Engineer: The target is a phosphoenolpyruvate--glycerone phosphotransferase from Chloroflexota: MISLLIVSHCHEIAEGVKELAAQMAQGELRIGAVGGIVDEMGKPILGTDATQILAALEELWTPDGVLILVDLGSAVLSTEMALELLPEEKRAGCLISNAPLVEGAVVAAVEASFGRSLVEVNRAAEEACQFPKVPREEM

The starting binder is an antibody Fv: VH: QVQLVQSGAEVKKPGASVKVSCKAFGYWFIVLPTHWVRQAPGQGLEWVGWIIPGSGTTRYAQKFQGRVTMTRDTSISTAYMELSRLRSDDTAVYYCARQKVGGKLALGSWGQGTMVTVSS VL: DIQMTQSPSSVSASVGDRVTIACQASQYVSNKLNWYQQRPGKAPQLLIYKASTLQSGVPSRFSGSGSGTDFTLTINSLQPEDFATYYCQQGYSDPVTFGGGTKLEIK

This is the structural model for those sequences.
């Protein structure tokens, strides 16, 4: 079974998305959440930290892979940095998704909990944006 | 308020096929599995399978492998179950049900049922 | 496949009685045991999931207990609307399987 990692600039967004995705999962699914940093004074601020992402990836890693969901493009850079620090065999099993964060995490949690592969789960998550949430007729 | 509305009763001859529809209201249709369960007259409940509407991923009970096809049309939030090579012992009420959020294969909301009668 | 055995297959009782229905799984199913009520001519309705959690809107006279392989549904102080057929169902593994049902009849 693959694992999921939620990466956000905001700690509370990452934890909230993790909680929502976990409620949708059909079975035991490992979901991690990483977000936020501290400034020089130790005050929580928005940001991403490659060291925190690396620690989460090592904890979540399985031979089946880890799907990484991100809030904004700059989180991609921190995640790519964390991936460069992983051993090559583990790095090859990690995939950063282009899915929208919330919708993608929900879809991924359902698909992963049914034992779908990393590539299949990511495809479903990335396609989530194709399904309208607000029905619109007669446009 | 979640609602599942099924197509009307069907009468079929042995060897034919039937396709039952299940229209979903009140939730994001693509996320949660839609299950199909049947009940022969005077009998218990029998699971047929499920579909995840977003991906189209399906799982069928072994008894129905090769005869059942579950599909969906996400543009109208509708799931379908097609059963082929019908026999008289396929006569049953066919229900669709949505999986319960956080319930782990619990069936939280049910359609009204579709009677399928297979007779000569 | 996990087989689900309900007992009794039917029970006659009066309004106000306490009724207990048993369900036994052929294999360990953790707490992934659900109960349904089916009134005559109607679709089943979820009563209890995860062995003991009441579905929203279900009266507190219904309770569920058990884990592993042995489960019970208890109805305290039967009401006229409780005369129906009750099914257990394991949600632990594919394929989803149901018990044979217990018909609760008025005496």
């Amino acid at each position: 079974m693959i694992s999921l990692l939620i990466v956000s600039h905001c700690h509370e967004i990452a934890e909230g998305v993790k909680e929502l995705a976990a409620q949708m999962a059909q079975g035991e699914l490992r979901i991690g959440a990483v977000g936020g940093i501290v400034d020089e004074m130790g005050k929580p601020i928005l940001g991403t930290d490659a060291t925190q992402i690396l620690a989460a990836l090592e904890e979540l890693w399985t031979p089946d892979g880890v799907l990484i969901l991100v809030d904004l493009g700059s989180a991609v850079l921190s995640t790519e940095m964390a991936l460069e620090l992983l051993p090559e065999e583990k790095r090859a099993g990690c995939l950063i998704s282009n899915a929208p964060l919330v919708e993608g995490a929900v879809v991924a949690a359902v698909e992963a909990s049914f034992g779908r592969s990393l590539v299949e789960v990511n495809r479903a998550a990335e396609e989530a944006c194709q399904f309208p949430k607000v029905p619109r007729e007669e446009m | 308020q979640v609602q599942l509305v099924q197509s009307g009763a069907e009468v079929k001859k042995p060897g034919a096929s039937v396709k039952v529809s299940c229209k979903a209201f009140g939730y994001w249709f693509i996320v949660l599995p839609t299950h199909w369960v049947r009940q022969a007259p005077g009998q218990g409940l029998e699971w047929v399978g499920w579909i995840i509407p977003g991906s189209g991923t399906t799982r069928y009970a072994q008894k129905f492998q090769g005869r059942v096809t579950m599909t969906r049309d996400t543009s109208i939030s509708t799931a379908y179950m097609e059963l082929s090579r019908l026999r008289s012992d396929d006569t049953a009420v066919y229900y669709c049900a949505r999986q319960k959020v956080g319930g782990k294969l619990a069936l939280g909301s049910w359609g009204q049922g579709t009677m399928v009668t297979v007779s000569s | 496949d996990i087989q689900m055995t309900q007992s009794p297959s039917s029970v006659s009782a009066s309004v106000g009685d306490r009724v207990t229905i048993a369900c036994q799984a052929s294999q360990y199913v953790s707490n992934k045991l659900n109960w349904y009520q089916q009134r005559p001519g109607k679709a089943p309705q979820l009563l209890i999931y995860k062995a003991s959690t009441l579905q929203s809107g279900v009266p507190s006279r219904f309770s569920g207990s058990g884990s592993g392989t042995d489960f019970t549904l208890t109805i305290n102080s039967l009401q006229p609307e409780d005369f129906a057929t009750y099914y257990c169902q394991q949600g632990y593994s594919d394929p989803v399987t149901f018990g044979g049902g217990t018909k609760l009849e008025i005496k």

Where do they meet?

Analyst: The structures and binding changes are all computed, with none measured in the lab. HC and LC mark the binder's heavy and light chains, each numbered sequentially; residues without a chain label are the target's.

The site spans several helices and their adjoining loops. CDR-H1 covers the hydrophobic M24, V106 and F131, with HC W28 lying against E103 and K133. CDR-H2 meets E111, F114 and R116, while CDR-H3 follows the stretch from Q23 to G27.

Engineer: What happens with HC I30H and HC Q99N together?

Analyst: Predicted binding is about the same. Histidine rests against F131 as isoleucine does, and the shorter amide of HC N99 still hydrogen-bonds to Q26, though it packs less closely. HC K104 loses touch with G27. Keeping the main partners may explain the tie, and the start remains the running best.

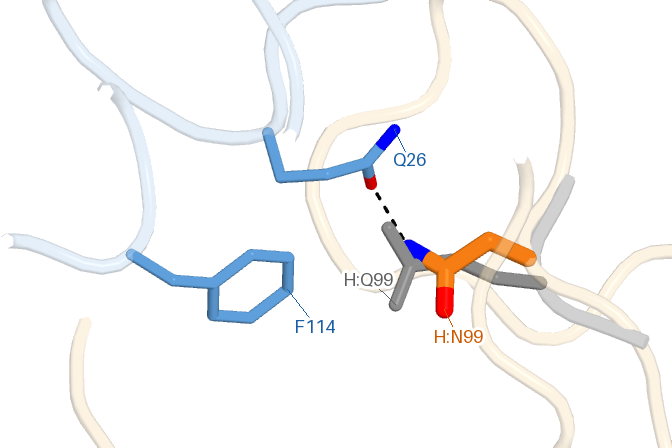
HC Q99N near Q26 and F114, with the old side chain gray, the new one orange and target residues blue. These views use one predicted model apiece and draw its polar contacts as dashes; the text counts only contacts that most of the models share.

Engineer: And HC L105G, in CDR-H3?

Analyst: This mutant also ranks level with the start and is not kept. Leucine lies against F114, whereas glycine only grazes Q26, and HC K104 again leaves G27. The leucine's contact appears dispensable, perhaps because other binder residues already surround F114.

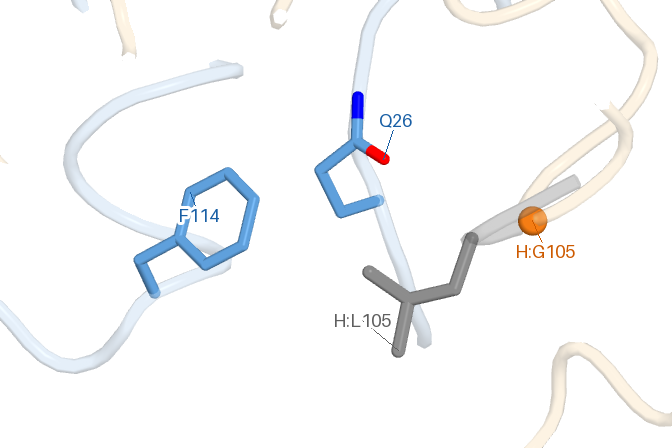
HC L105G with target residues Q26 and F114.

Engineer: What does HC G54N do in CDR-H2?

Analyst: It is predicted to weaken binding, so glycine stays. Glycine makes only glancing contact with F131, and the mutant cannot be placed reliably on the target, so there are no new contacts to interpret. Glycine allows backbone angles and close approaches that are harder for other residues, and either might matter here.

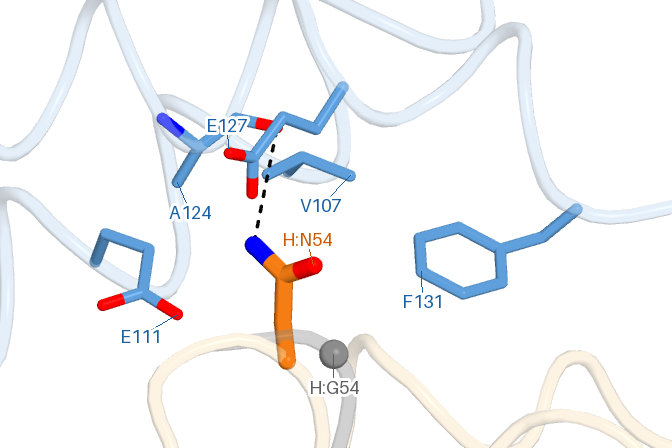
HC G54N amid V107, E111, A124, E127 and F131.

Engineer: How about HC W50F?

Analyst: It is a better predicted binder and becomes the running best. Both aromatic side chains sit against F114 from the base of CDR-H2, so the contacts alone do not explain the gain. The smaller phenyl ring may simply fit beside the target's ring more comfortably than the indole does.

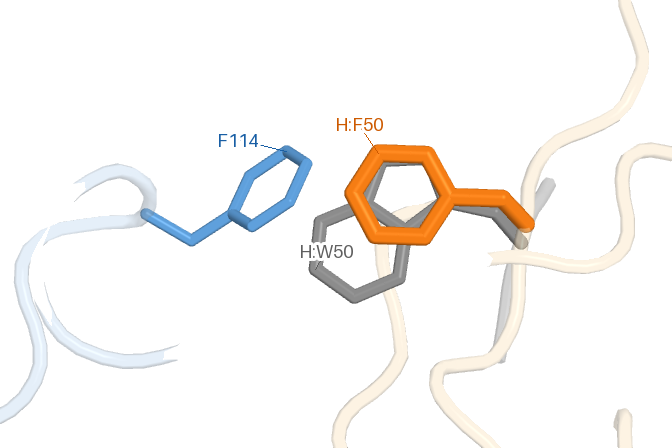
HC W50F beside target residue F114.

Engineer: On that background, what about HC T57Y?

Analyst: It is predicted to boost binding greatly and is carried forward. In the running best, this CDR-H2 threonine hydrogen-bonds to E111 and R116. Tyrosine gives up those bonds and lies against R116, while HC S55 gains a hydrogen bond to that arginine. An aromatic ring offers a broad face to arginine's flat, charged end, which plausibly outweighs the lost polar contacts.

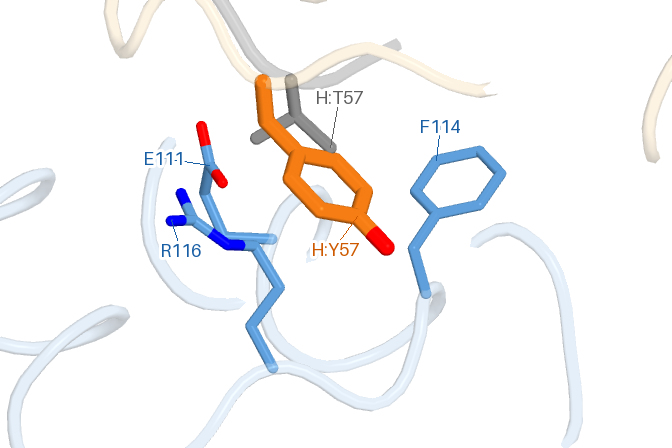
HC T57Y with E111, F114 and R116.

Engineer: What if HC Q99N and HC L105G are now combined?

Analyst: The pair is favored by the calculation and joins the running best. HC N99 keeps the hydrogen bond to Q26 and also packs against it, while HC G105 gives up the leucine's contact with F114. Around them, HC V101 reaches Q23, HC K104 trades its Q26 contact for a hydrogen bond to the A22 backbone, and LC K32 forms a salt bridge with E28. The bond from HC S55 to R116 disappears.

CDR-H3 seems to settle differently along the target. Neither substitution can take the credit alone: each appears in an earlier tie, so the gain may depend on their pairing or on the changed CDR-H2.

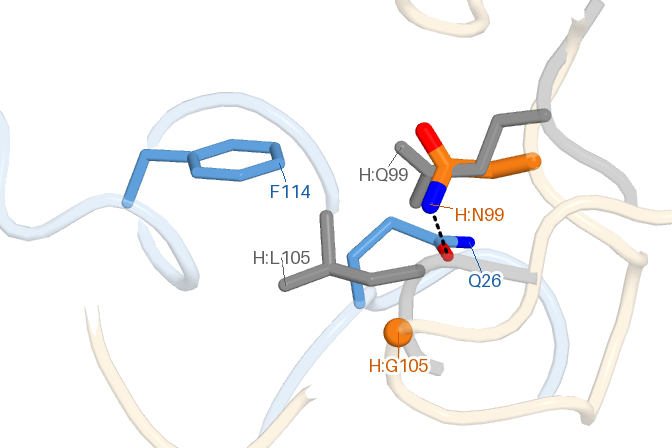
HC Q99N and HC L105G near Q26 and F114.

Engineer: How does HC I30L fare in CDR-H1?

Analyst: It ranks worse and is dropped. Leucine still touches F131, but nearby HC W28 moves to M24, losing E103, F131 and its hydrogen bond to the P132 backbone. Isoleucine branches closer to the backbone than leucine does, and that shape may help position the tryptophan.

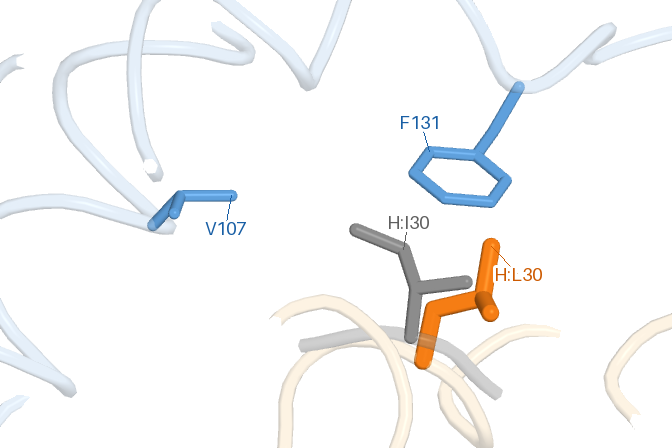
HC I30L beside V107 and F131.

Engineer: And HC I30V together with HC S55K?

Analyst: That mutant is a poorer predicted binder, so neither substitution is kept. Valine retains the F131 contact, and HC W28 gains V107. In CDR-H2, lysine exchanges serine's hydrogen bond to E111 for a salt bridge with E127 and contacts with R123 and A124. A flexible lysine's salt bridge may be worth less than the serine's bond, but the smaller valine could also be responsible.

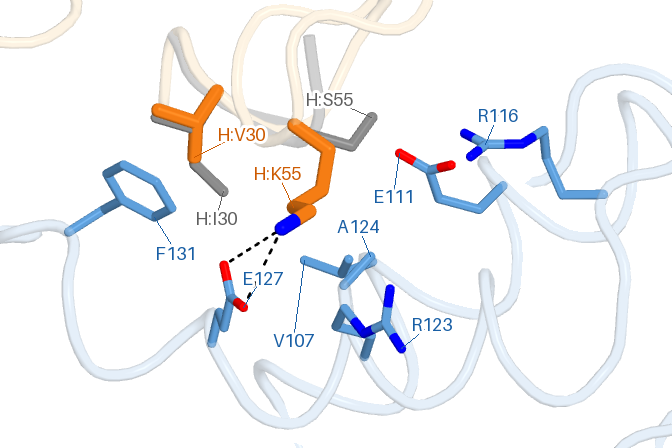
HC S55K and HC I30V with V107, E111, R116, R123, A124, E127 and F131.

Engineer: What comes of HC V31Y?

Analyst: It is predicted to diminish binding, and valine stays. Valine sits against M24 and V106; tyrosine keeps V106 but swaps M24 for V107. HC W28 again leaves E103, F131 and P132 for M24. The large ring probably rearranges CDR-H1, at a cost that a new backbone hydrogen bond between HC G105 and Q26 does not repay.

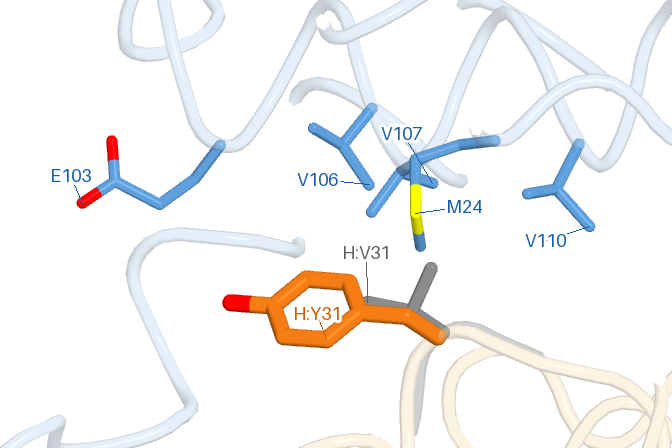
HC V31Y among M24, E103, V106, V107 and V110.

Engineer: What about HC G54L with HC G105L, which restores the CDR-H3 leucine?

Analyst: The calculation strongly disfavors the pair, and both glycines remain. Where they make little contact, HC L54 meets V107, A124 and F131, and HC L105 meets Q26 and F114. Yet HC W28 undergoes the same shift to M24, with the same losses. The added bulk may displace more valuable interactions, though this mutant cannot separate the two substitutions.

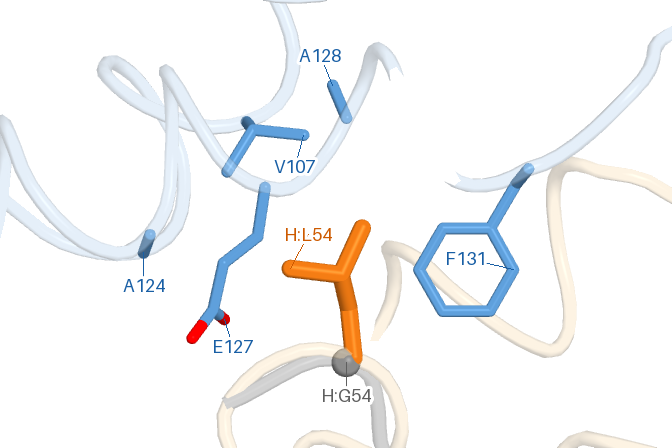
HC G54L with V107, A124, E127, A128 and F131.

Engineer: And reverting to tryptophan with HC F50W?

Analyst: It ranks worse, so phenylalanine is retained. Either ring contacts F114, but with tryptophan HC R59 no longer packs against that residue. The preference for phenylalanine thus holds in two backgrounds, possibly because it leaves room for its neighbors.

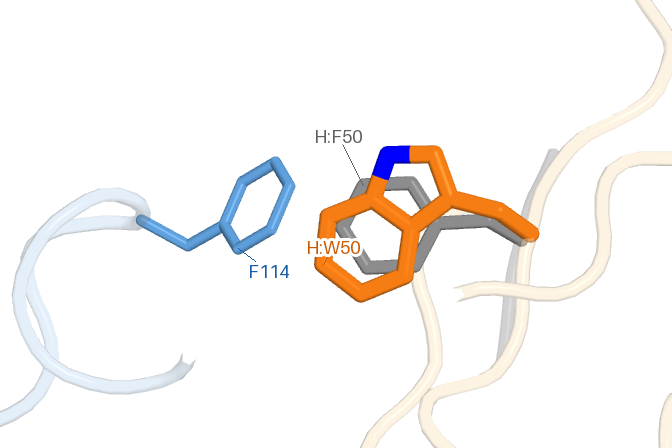
HC F50W next to target residue F114.

Engineer: What does HC G54F do on its own?

Analyst: Predicted binding weakens, and the running best stands. The ring goes well beyond glycine's light touch on F131 to reach V107, E127 and A128, and HC I52 picks up V110. Once more, HC W28 loses E103, F131 and P132 in favor of M24. With asparagine also disfavored, this position seems to need glycine's small size or backbone freedom, whatever contacts a side chain adds.

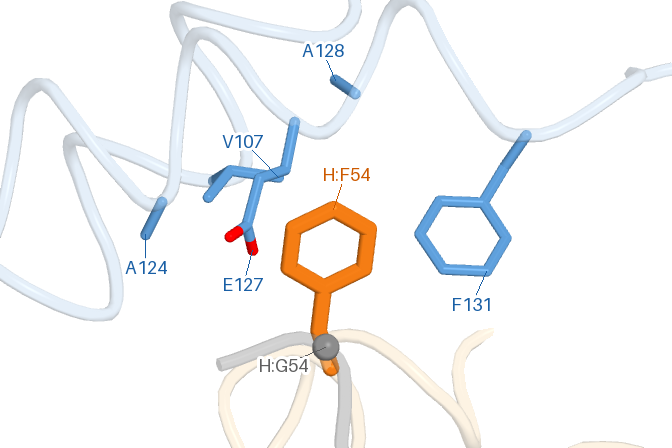
HC G54F amid V107, A124, E127, A128 and F131.

Engineer: How does HC V31L compare?

Analyst: It leaves predicted binding essentially unchanged and is not adopted. Leucine holds M24 and V106 and adds V107 and V110. HC W28 also gains V107, but HC L32 loses M24, so the changes may cancel. This hydrophobic patch apparently accepts a somewhat larger aliphatic group more readily than tyrosine.

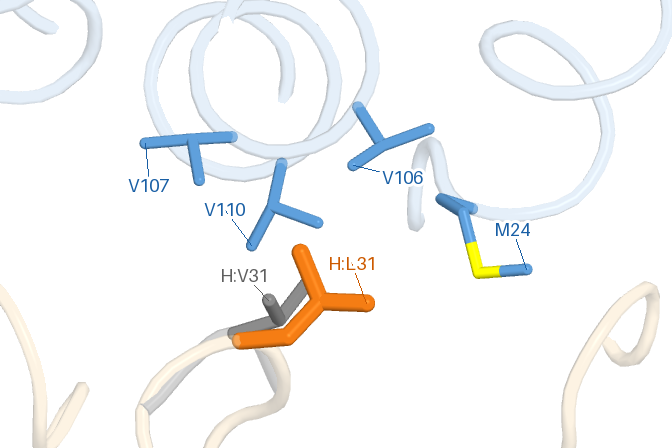
HC V31L with M24, V106, V107 and V110.

Engineer: What is the effect of HC S55V?

Analyst: It is a far poorer predicted binder and is set aside. Serine's hydroxyl hydrogen-bonds to E111, which valine's side chain cannot do. The mutant has no dependable modelled pose, so the cause is uncertain, but this and the lysine-containing mutant both fit a need for a small polar partner beside E111.

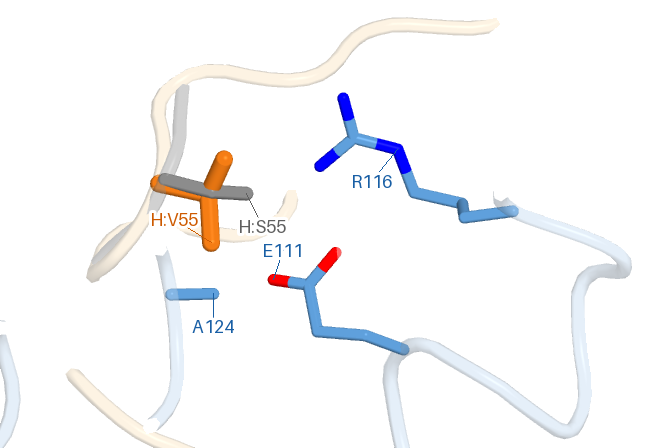
HC S55V laid onto the earlier design's pose, with E111, R116 and A124.

Engineer: And HC P33V, in CDR-H1?

Analyst: The calculation disfavors it, so proline stays. Proline touches both V110 and F114, while valine reaches only F114. Farther along the loop, HC W28 loses K133 and its bond to the P132 backbone. Proline's ring may both fill this spot and hold the loop in shape.

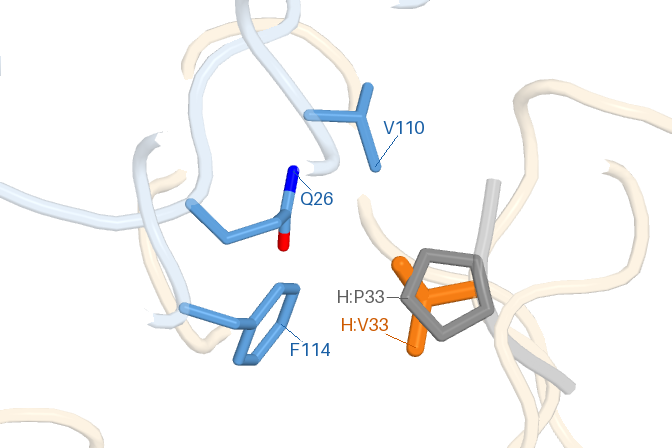
HC P33V near Q26, V110 and F114.

Engineer: What about HC I52K, in CDR-H2?

Analyst: It is predicted to diminish binding sharply and is not kept. Like isoleucine, lysine lies against E111 and F114, and it adds a salt bridge to E111. However, its positive charge ends up near R116. HC R59 loses its packing and backbone hydrogen bond with F114, and HC K104 loses its bond to the A25 backbone. Repulsion and the cost of partly burying a charge probably outweigh the salt bridge.

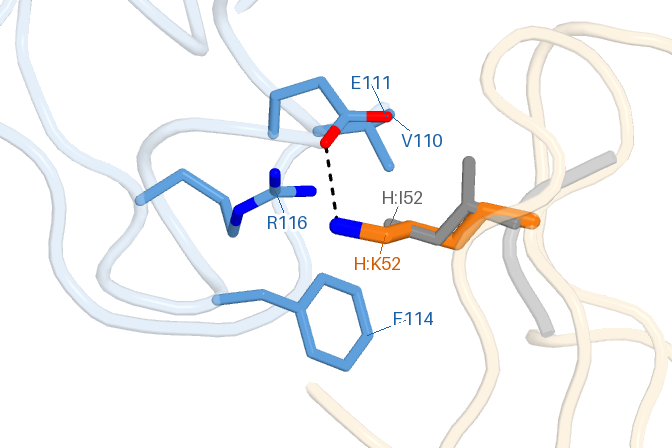
HC I52K with V110, E111, F114 and R116.

Engineer: Which design comes out best overall?

Analyst: The one carrying HC W50F, HC T57Y, HC Q99N and HC L105G. It ranks far better than the start, and its interface is predicted with confidence: VH: QVQLVQSGAEVKKPGASVKVSCKAFGYWFIVLPTHWVRQAPGQGLEWVGFIIPGSGYTRYAQKFQGRVTMTRDTSISTAYMELSRLRSDDTAVYYCARNKVGGKGALGSWGQGTMVTVSS VL: DIQMTQSPSSVSASVGDRVTIACQASQYVSNKLNWYQQRPGKAPQLLIYKASTLQSGVPSRFSGSGSGTDFTLTINSLQPEDFATYYCQQGYSDPVTFGGGTKLEIK

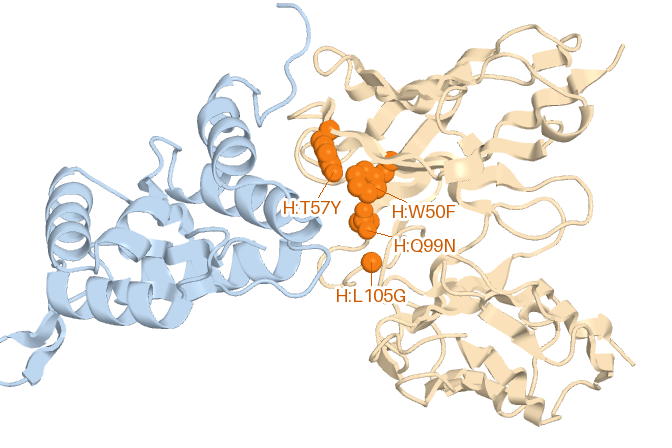
The whole final complex, target pale blue and binder pale orange, with side chains that differ from the start as orange spheres.

Engineer: So what does this target want from a binder?

Analyst: The predictions favor a well-fitted hydrophobic surround for F114, built from HC P33, HC F50 and HC I52, with HC R59 bonding to its backbone. Beside it, they favor the aromatic HC Y57 against R116 and the small hydroxyl of HC S55 at E111. In CDR-H1, they favor HC I30 on F131, valine or leucine at HC position 31 against M24 and V106, and HC W28 seated among E103, F131, P132 and K133. At the polar edge, the compact pair HC N99 and HC G105 is favored near Q26, accompanied by CDR-H3 hydrogen bonds to the target's backbone and the salt bridge from LC K32 to E28.

They argue against replacing HC G54, putting a large ring at HC position 31, removing the hydroxyl of HC S55, or placing a positive charge at HC position 52. Several mutants gain local contacts yet rank worse as HC W28 shifts, so each new contact needs weighing against what its neighbors lose.